Designing a nanobody against a Halomonas phage tail assembly protein

A lone tyrosine stands among the helices of this binding site, offering both a ring to lean on and a hydroxyl for hydrogen bonding. It belongs to our target, a phage tail assembly protein from Halomonas, or possibly one domain of it. All structures here are computed, so every effect on binding is a prediction, not a measurement.

The target sequence: MAEILNLDDLNNVLKQFKFQGSVYDICEISLGDFIALTAEQKTMEAKSKAGGITEAELVESYRRNVMRMIPTITADVLDKMTMRQVKTLLDFINAAALEEQLDEDQAKK

The starting nanobody: EVQLLESGGGLVQPGGSLRLSCAASGRSISLFRLAWFRQAPGKERELVSEISWSDITKYADSVKGRFTISRDNSKNTLYLQMNSLKPEDTAVYYCNAAFGLRPGALEYWGQGTLVTVSS

Predicted starting complex, target first:
Amino acid sequence: MAEILNLDDLNNVLKQFKFQGSVYDICEISLGDFIALTAEQKTMEAKSKAGGITEAELVESYRRNVMRMIPTITADVLDKMTMRQVKTLLDFINAAALEEQLDEDQAKK
Amino acid sequence: EVQLLESGGGLVQPGGSLRLSCAASGRSISLFRLAWFRQAPGKERELVSEISWSDITKYADSVKGRFTISRDNSKNTLYLQMNSLKPEDTAVYYCNAAFGLRPGALEYWGQGTLVTVSS
Repeated sequence: MAEILNLDDLNNVLKQFKFQGSVYDICEISLGDFIALTAEQKTMEAKSKAGGITEAELVESYRRNVMRMIPTITADVLDKMTMRQVKTLLDFINAAALEEQLDEDQAKK
Repeated sequence: EVQLLESGGGLVQPGGSLRLSCAASGRSISLFRLAWFRQAPGKERELVSEISWSDITKYADSVKGRFTISRDNSKNTLYLQMNSLKPEDTAVYYCNAAFGLRPGALEYWGQGTLVTVSS
């Protein structure tokens, strides 16, 4: 008799934040998003070595990566944040990802 | 491309202080996560301290209370104030700048500056 694993029992919401009255979920990235993230890193490394990465390209990379972890946010909403808000959100997202890994060296909170 | 150049290393007696600087050129470091690493002879390189996009700081347990990381985006420079130095702090200290969320961050490293704590 085969055992059935229900993957839907795994909650993928790591943390939540509020912006302009709405609540957004920060989620574990999908395998597809991880593959895309890795490919983009290689592209950006090549551009960096050629001296061609602009500040705008760096900011756009952060924008894409944020949206991958926040499935319900739209570009229009994200673009209303100040840079201080974006940097704070990046730190919050980064902390959420580290807690998912359960790294004891970084668990001191 | 970002180039990082450390300075401020040297010979100091136990209990002394040093301030390391890491001057960045090529582009602004304001969107980078920044860190100091060190490597003692015969040992693996280890994280000493890091400072996040919004200036949240973290320290290795061995340096907490003695070392202070900071940055000045207007000077494009990262600092490490090292107080109450011990012989165990002897190492080459490296500046690190990382762009992007992990995994997949672009990383840049300096050449290192030697700190020797000895009587």

Numbering runs sequentially along each chain, not by an antibody scheme. The tyrosine is the target's Y62. Mutations are always in the binder, and each round is compared with the baseline, the best design so far.

Round 1 combines S54->R in CDR2 with L101->E in CDR3. S54 hydrogen-bonds to the target's D91, and L101 rests against its I93 and N94. Against the baseline, the pair is predicted to make a far poorer binder. No reliable pose emerges. Losing the serine's bond or putting a charge beside isoleucine could each be responsible.

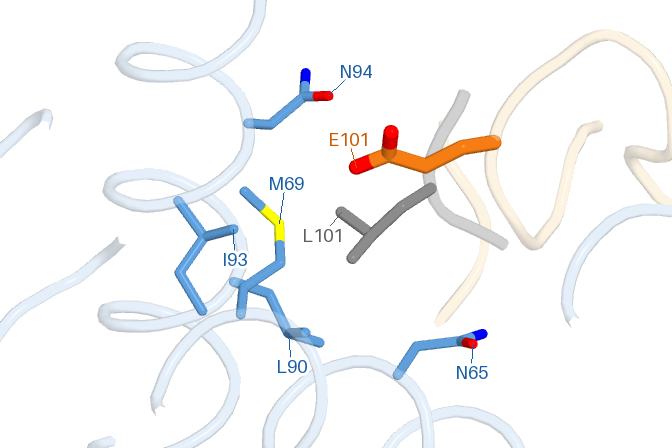
L101->E laid onto the earlier pose near target I93 and N94, with the old side chain gray, the new one orange and the target's residues blue. Here and below, any dashes link polar atoms that lie close in one sampled model; the text counts only contacts that most of the models share.

Round 2 makes F99->W and L101->M, both in CDR3. F99 lies against the target's M44, L58, S61 and Y62, and L101 against I93 and N94. With these mutations, the target is expected to find the binder a looser partner. The pose is again uncertain. Both replacements are hydrophobic, so shape may be the trouble, though we cannot say at which position.

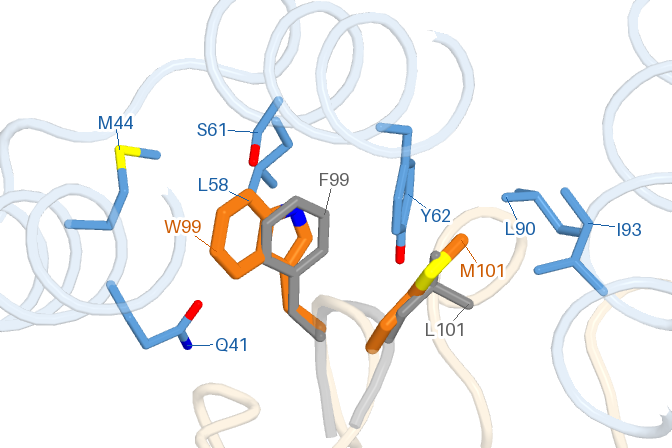
F99->W and L101->M, with target M44, L58, Y62 and I93.

Round 3 tries L101->F alone, replacing the leucine beside the target's I93 and N94. The modelled binder holds the target about as tightly as before. The ring keeps those contacts and adds Y62, N65 and L90, while the binder's L31 stops packing against Y62. Gain and loss may cancel, and leucine stays.

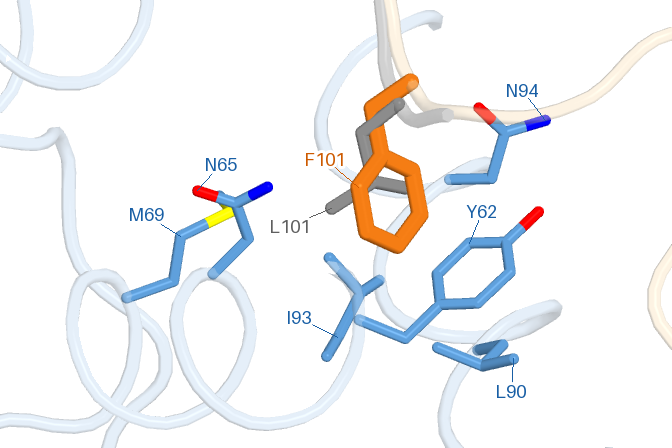
L101->F, with target Y62, N65, L90, I93 and N94.

Round 4 makes R27->Q in CDR1. The arginine hydrogen-bonds to the backbone of the target's I53 and touches I53 and L58. Against the baseline, this is predicted to give a better binder. Glutamine keeps the same contacts without the charge. The binder's L31 loses its packing on Y62, but its P103 reaches the target's I29 and L37, and its A105 backbone bonds to Q41. The benefit may be indirect, through how CDR3 settles. Q27 joins the baseline.

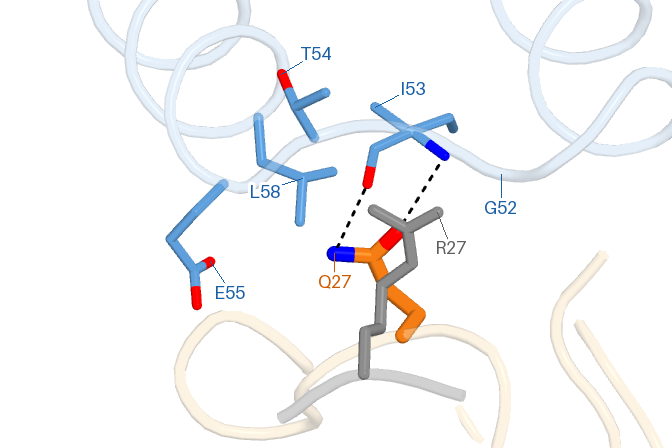
R27->Q, with target I53, E55 and L58.

Round 5 makes G104->F in CDR3, where glycine only grazes the target's Q41. The target is expected to find this version a tighter partner. The ring lies against its I29, F34, L37 and T38, taking over the patch from the binder's P103, and the backbone bonds to Q41. The binder's R102 also gains a backbone bond to the target's N94. Covering this greasy patch with a large side chain is the likely benefit, and F104 is kept.

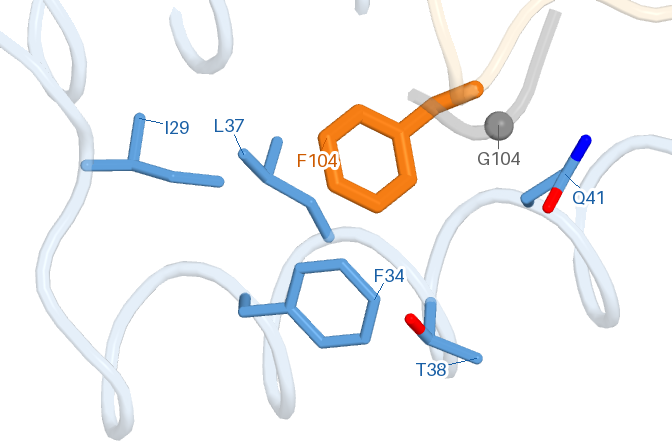
G104->F, with target I29, F34, L37, T38 and Q41.

Round 6 makes P103->A, at a proline that now just brushes the target's Q41. The prediction is that the binder holds less tightly. Alanine brushes Q41 too, but the binder's G100 loses its backbone bond to Y62, and its L101 trades I93 and N94 for M69. Proline restricts the backbone, so it probably positions its neighbours. It stays.

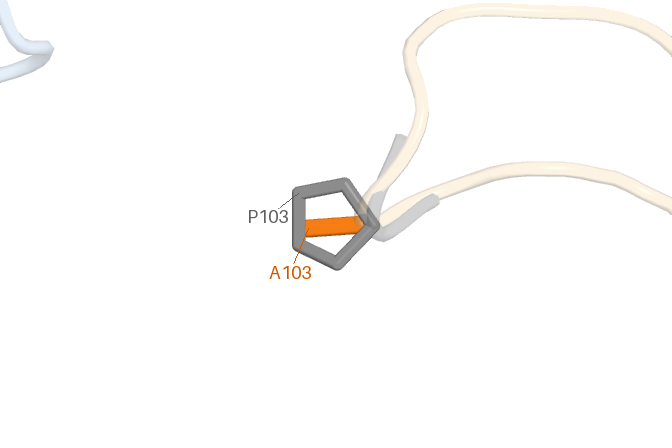
P103->A, with no target residue close enough to be drawn.

Round 7 makes W53->D in CDR2. The tryptophan hydrogen-bonds to the target's Y62 and, by its backbone, to D91, while lying against Y62, K87, L90, D91 and N94. Against the baseline, the mutation is predicted to leave a poorer binder. Aspartate gives up those contacts and sits close to the like charge of D91, and the binder's S54 loses its backbone bond there. Lost packing and repulsion probably both contribute.

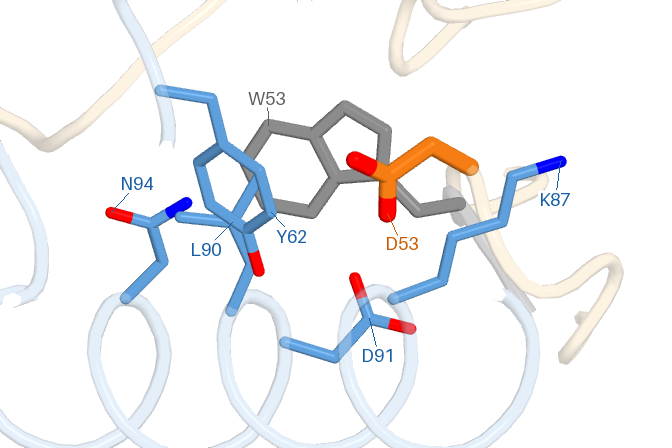
W53->D, with target Y62, K87, L90, D91 and N94.

Round 8 pairs L106->N with E107->D in CDR3. L106 touches the target's Q41, M44 and E45, while E107 has no lasting contact. The target is expected to find the result a tighter partner. N106 hydrogen-bonds to the backbone of Q41, F104 loses its own bond to that residue, and D107 stays free. The binder's E1 and S28 gain contacts with the target's S48 and E55, respectively. Asparagine may suit this fairly polar surface, but neither mutation is tested alone. Both are carried forward.

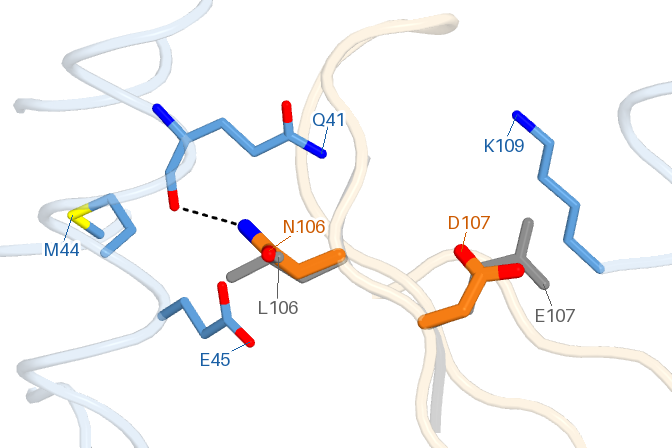
L106->N and E107->D, with target Q41, M44 and E45.

Round 9 makes S54->W. The serine touches the target's K87 and bonds to D91 through both side chain and backbone. The modelled binder holds the target far less tightly, with no dependable pose. Tryptophan lacks the hydroxyl and is probably too bulky so close to the helix.

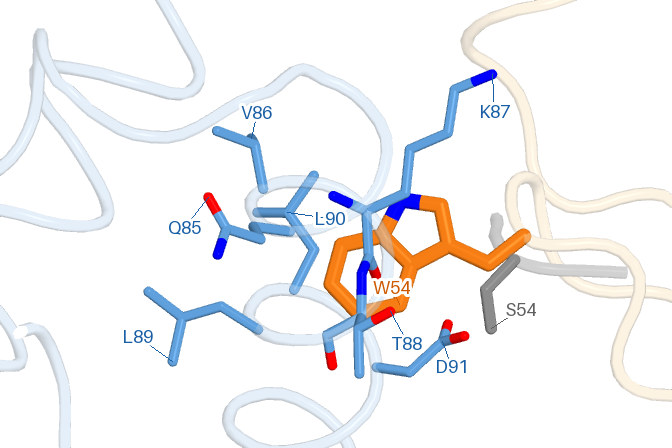
S54->W laid onto the earlier pose, with target K87, T88 and D91.

Round 10 makes F104->G, removing the ring from the target's I29, F34, L37, T38 and Q41. Against the baseline, this is predicted to leave a far poorer binder. Glycine keeps no steady contact and the pose shifts, with the binder's E1 leaving S48 and its Q27 no longer packing against I53. The ring seems to anchor the whole arrangement.

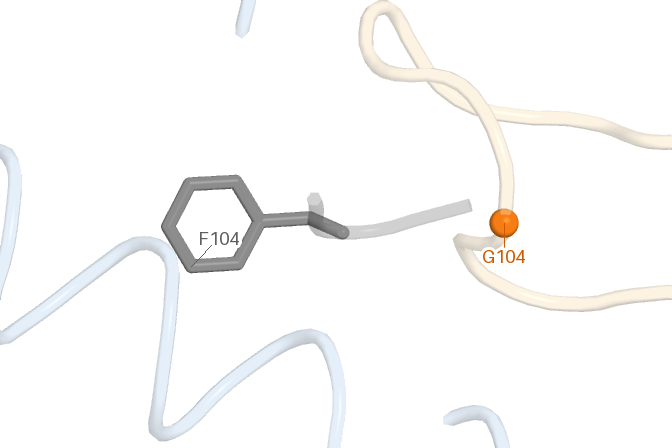
F104->G, with the old binder laid onto the new pose and no target residue close enough to be drawn.

Round 11 makes L101->N, where leucine now rests against the target's N65, I93 and N94. The target is expected to find this a far looser partner. Asparagine hydrogen-bonds to N94 but loses the packing, and the binder's S28 lets go of E55. Since phenylalanine is tolerated here, the position appears to need nonpolar bulk more than a hydrogen bond.

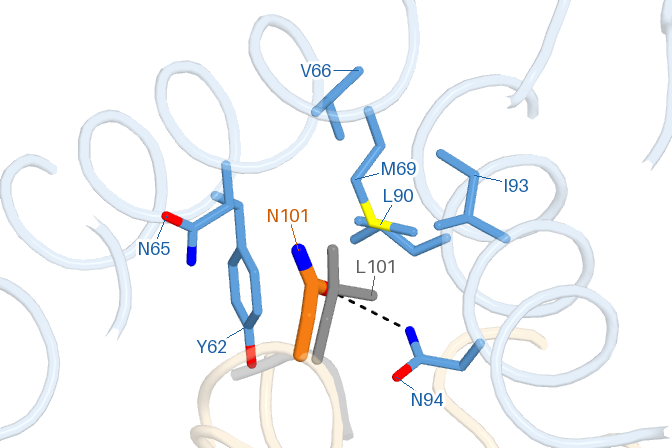
L101->N, with target N65, I93 and N94.

Round 12 makes S54->Y, again at the serine that touches the target's K87 and bonds to D91. The prediction is much weaker binding, and no trustworthy pose is found. Tyrosine has a hydroxyl, but carries it beyond a ring. Arginine, tryptophan and tyrosine are all far larger than serine, which suggests a lack of room.

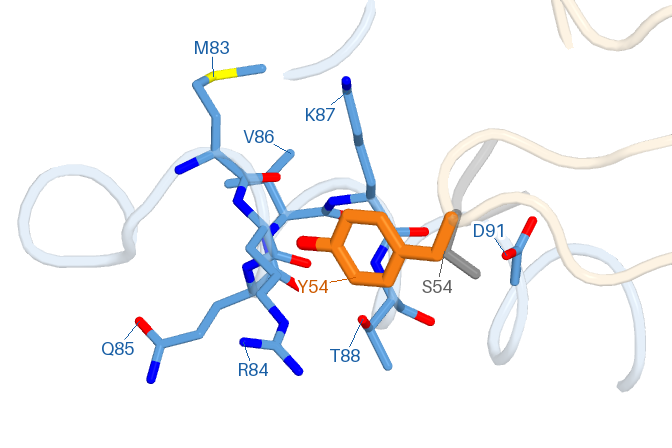
S54->Y laid onto the earlier pose, with target K87, T88 and D91.

Round 13 makes F104->E, at the ring covering the target's I29, F34, L37, T38 and Q41. Against the baseline, it is predicted to give a far poorer binder. Glutamate still touches F34, L37 and Q41 and gains a backbone bond to Q41, but the binder's A105 and N106 lose theirs to that residue. Pressing a charge against hydrophobic side chains is probably costly.

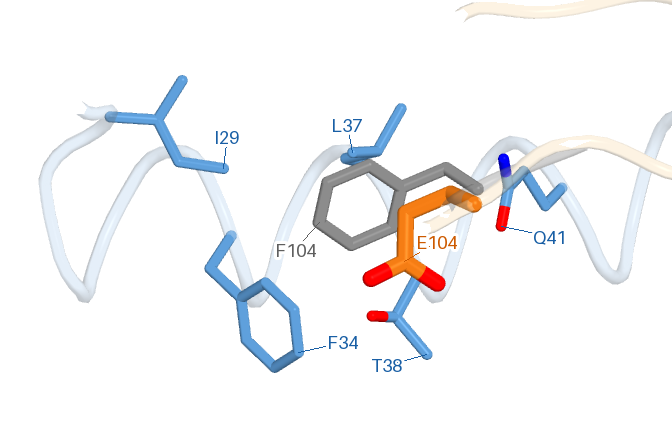
F104->E, with target I29, F34, L37, T38 and Q41.

Round 14 makes F104->M at the same ring, with the same target neighbours. The target is expected to find the binder a looser partner, though the drop is smaller than with glutamate. Methionine touches F34, L37 and T38 and bonds to Q41 by its backbone, but misses I29, and the binder's F32 leaves L58. A flexible nonpolar chain seems only a partial substitute for a broad ring.

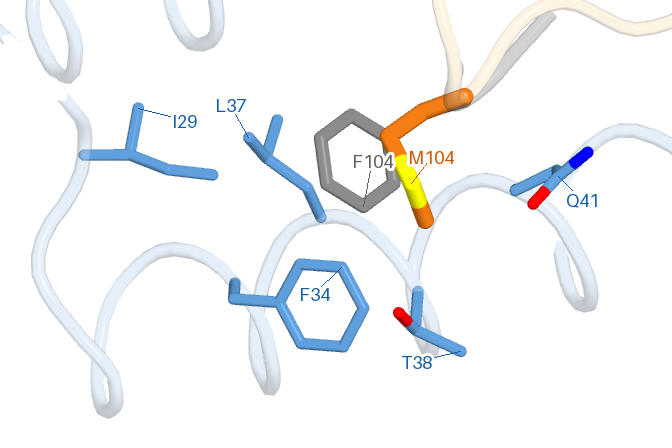
F104->M, with target I29, F34, L37, T38 and Q41.

Round 15 combines S30->K in CDR1 with R102->N in CDR3. S30 now hydrogen-bonds to the target's E55, while R102 touches its N94 and L98 and makes a backbone bond to N94. The modelled binder holds the target more tightly. K30 forms a salt bridge with E55, and N102 keeps the N94 contacts but not L98. The binder's F99 takes over from E1 against the target's S48. The charge pair is a plausible cause, but the two mutations cannot be separated. Both enter the baseline.

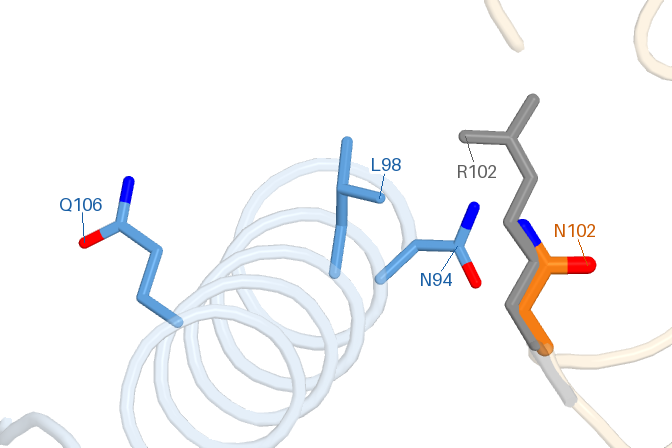
R102->N, with target N94 and L98.

Round 16 pairs F32->Y in CDR1 with N106->D. F32 rests against the target's L58, and N106 bonds to the backbone of Q41 and touches E45. Against the baseline, the pair is predicted to make a far poorer binder. No convincing pose results. Aspartate cannot donate asparagine's hydrogen bond and may repel E45, while a hydroxyl may sit badly by L58. Either could explain it.

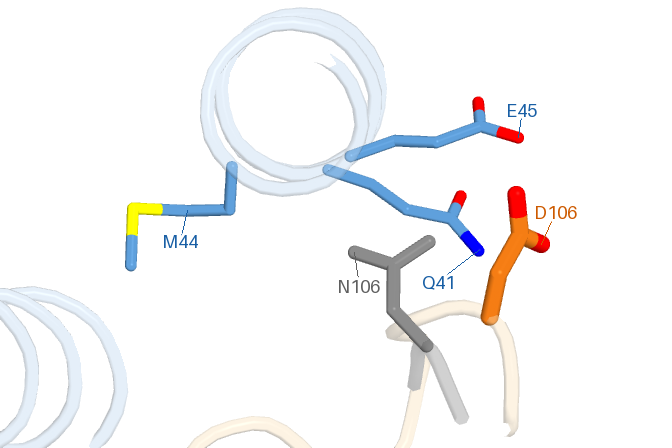
N106->D laid onto the earlier pose, with target Q41, M44 and E45.

Round 17 makes F104->W, where phenylalanine still covers the target's I29, F34, L37, T38 and Q41. The target is expected to find this an essentially unchanged partner. Tryptophan keeps those contacts and adds a hydrogen bond to T38, with no clear gain. Aromatic coverage appears to be what counts, and F104 stays.

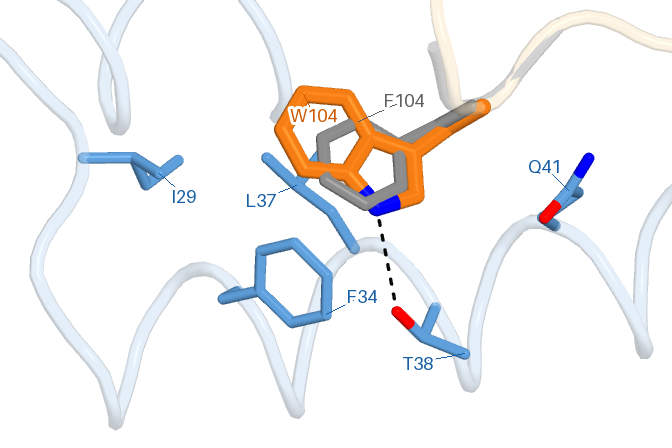
F104->W, with target I29, F34, L37, T38 and Q41.

The best design overall comes from round 15 and carries R27->Q, S30->K, R102->N, G104->F, L106->N and E107->D. It is predicted to bind far better than the start, and its modelled interface is confident.

The final sequence: EVQLLESGGGLVQPGGSLRLSCAASGQSIKLFRLAWFRQAPGKERELVSEISWSDITKYADSVKGRFTISRDNSKNTLYLQMNSLKPEDTAVYYCNAAFGLNPFANDYWGQGTLVTVSS

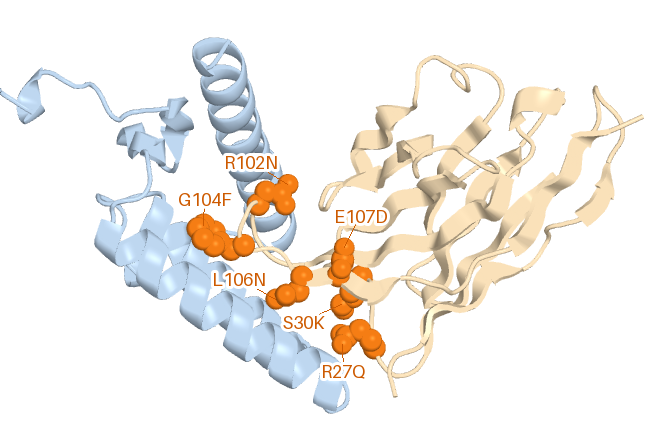
The final complex, with the target pale blue, the binder pale orange and the side chains that differ from the start as orange spheres.

For this target, the predictions favor an aromatic ring at binder position 104 over the target's I29, F34 and L37, with proline at 103 to support the loop. They favor tryptophan at 53 against the target's Y62 and L90, a small serine at 54 bonding to D91, and leucine or phenylalanine at 101 beside I93. Glutamine is preferred to arginine at 27. Lysine at 30 facing the target's E55, asparagines at 102 and 106, and the phenylalanines at 32 and 99 belong to the best design, though none is tested alone. The things to avoid are bulk at 54, an acid at 53, a polar side chain at 101, and glycine, a negative charge or a flexible chain at 104.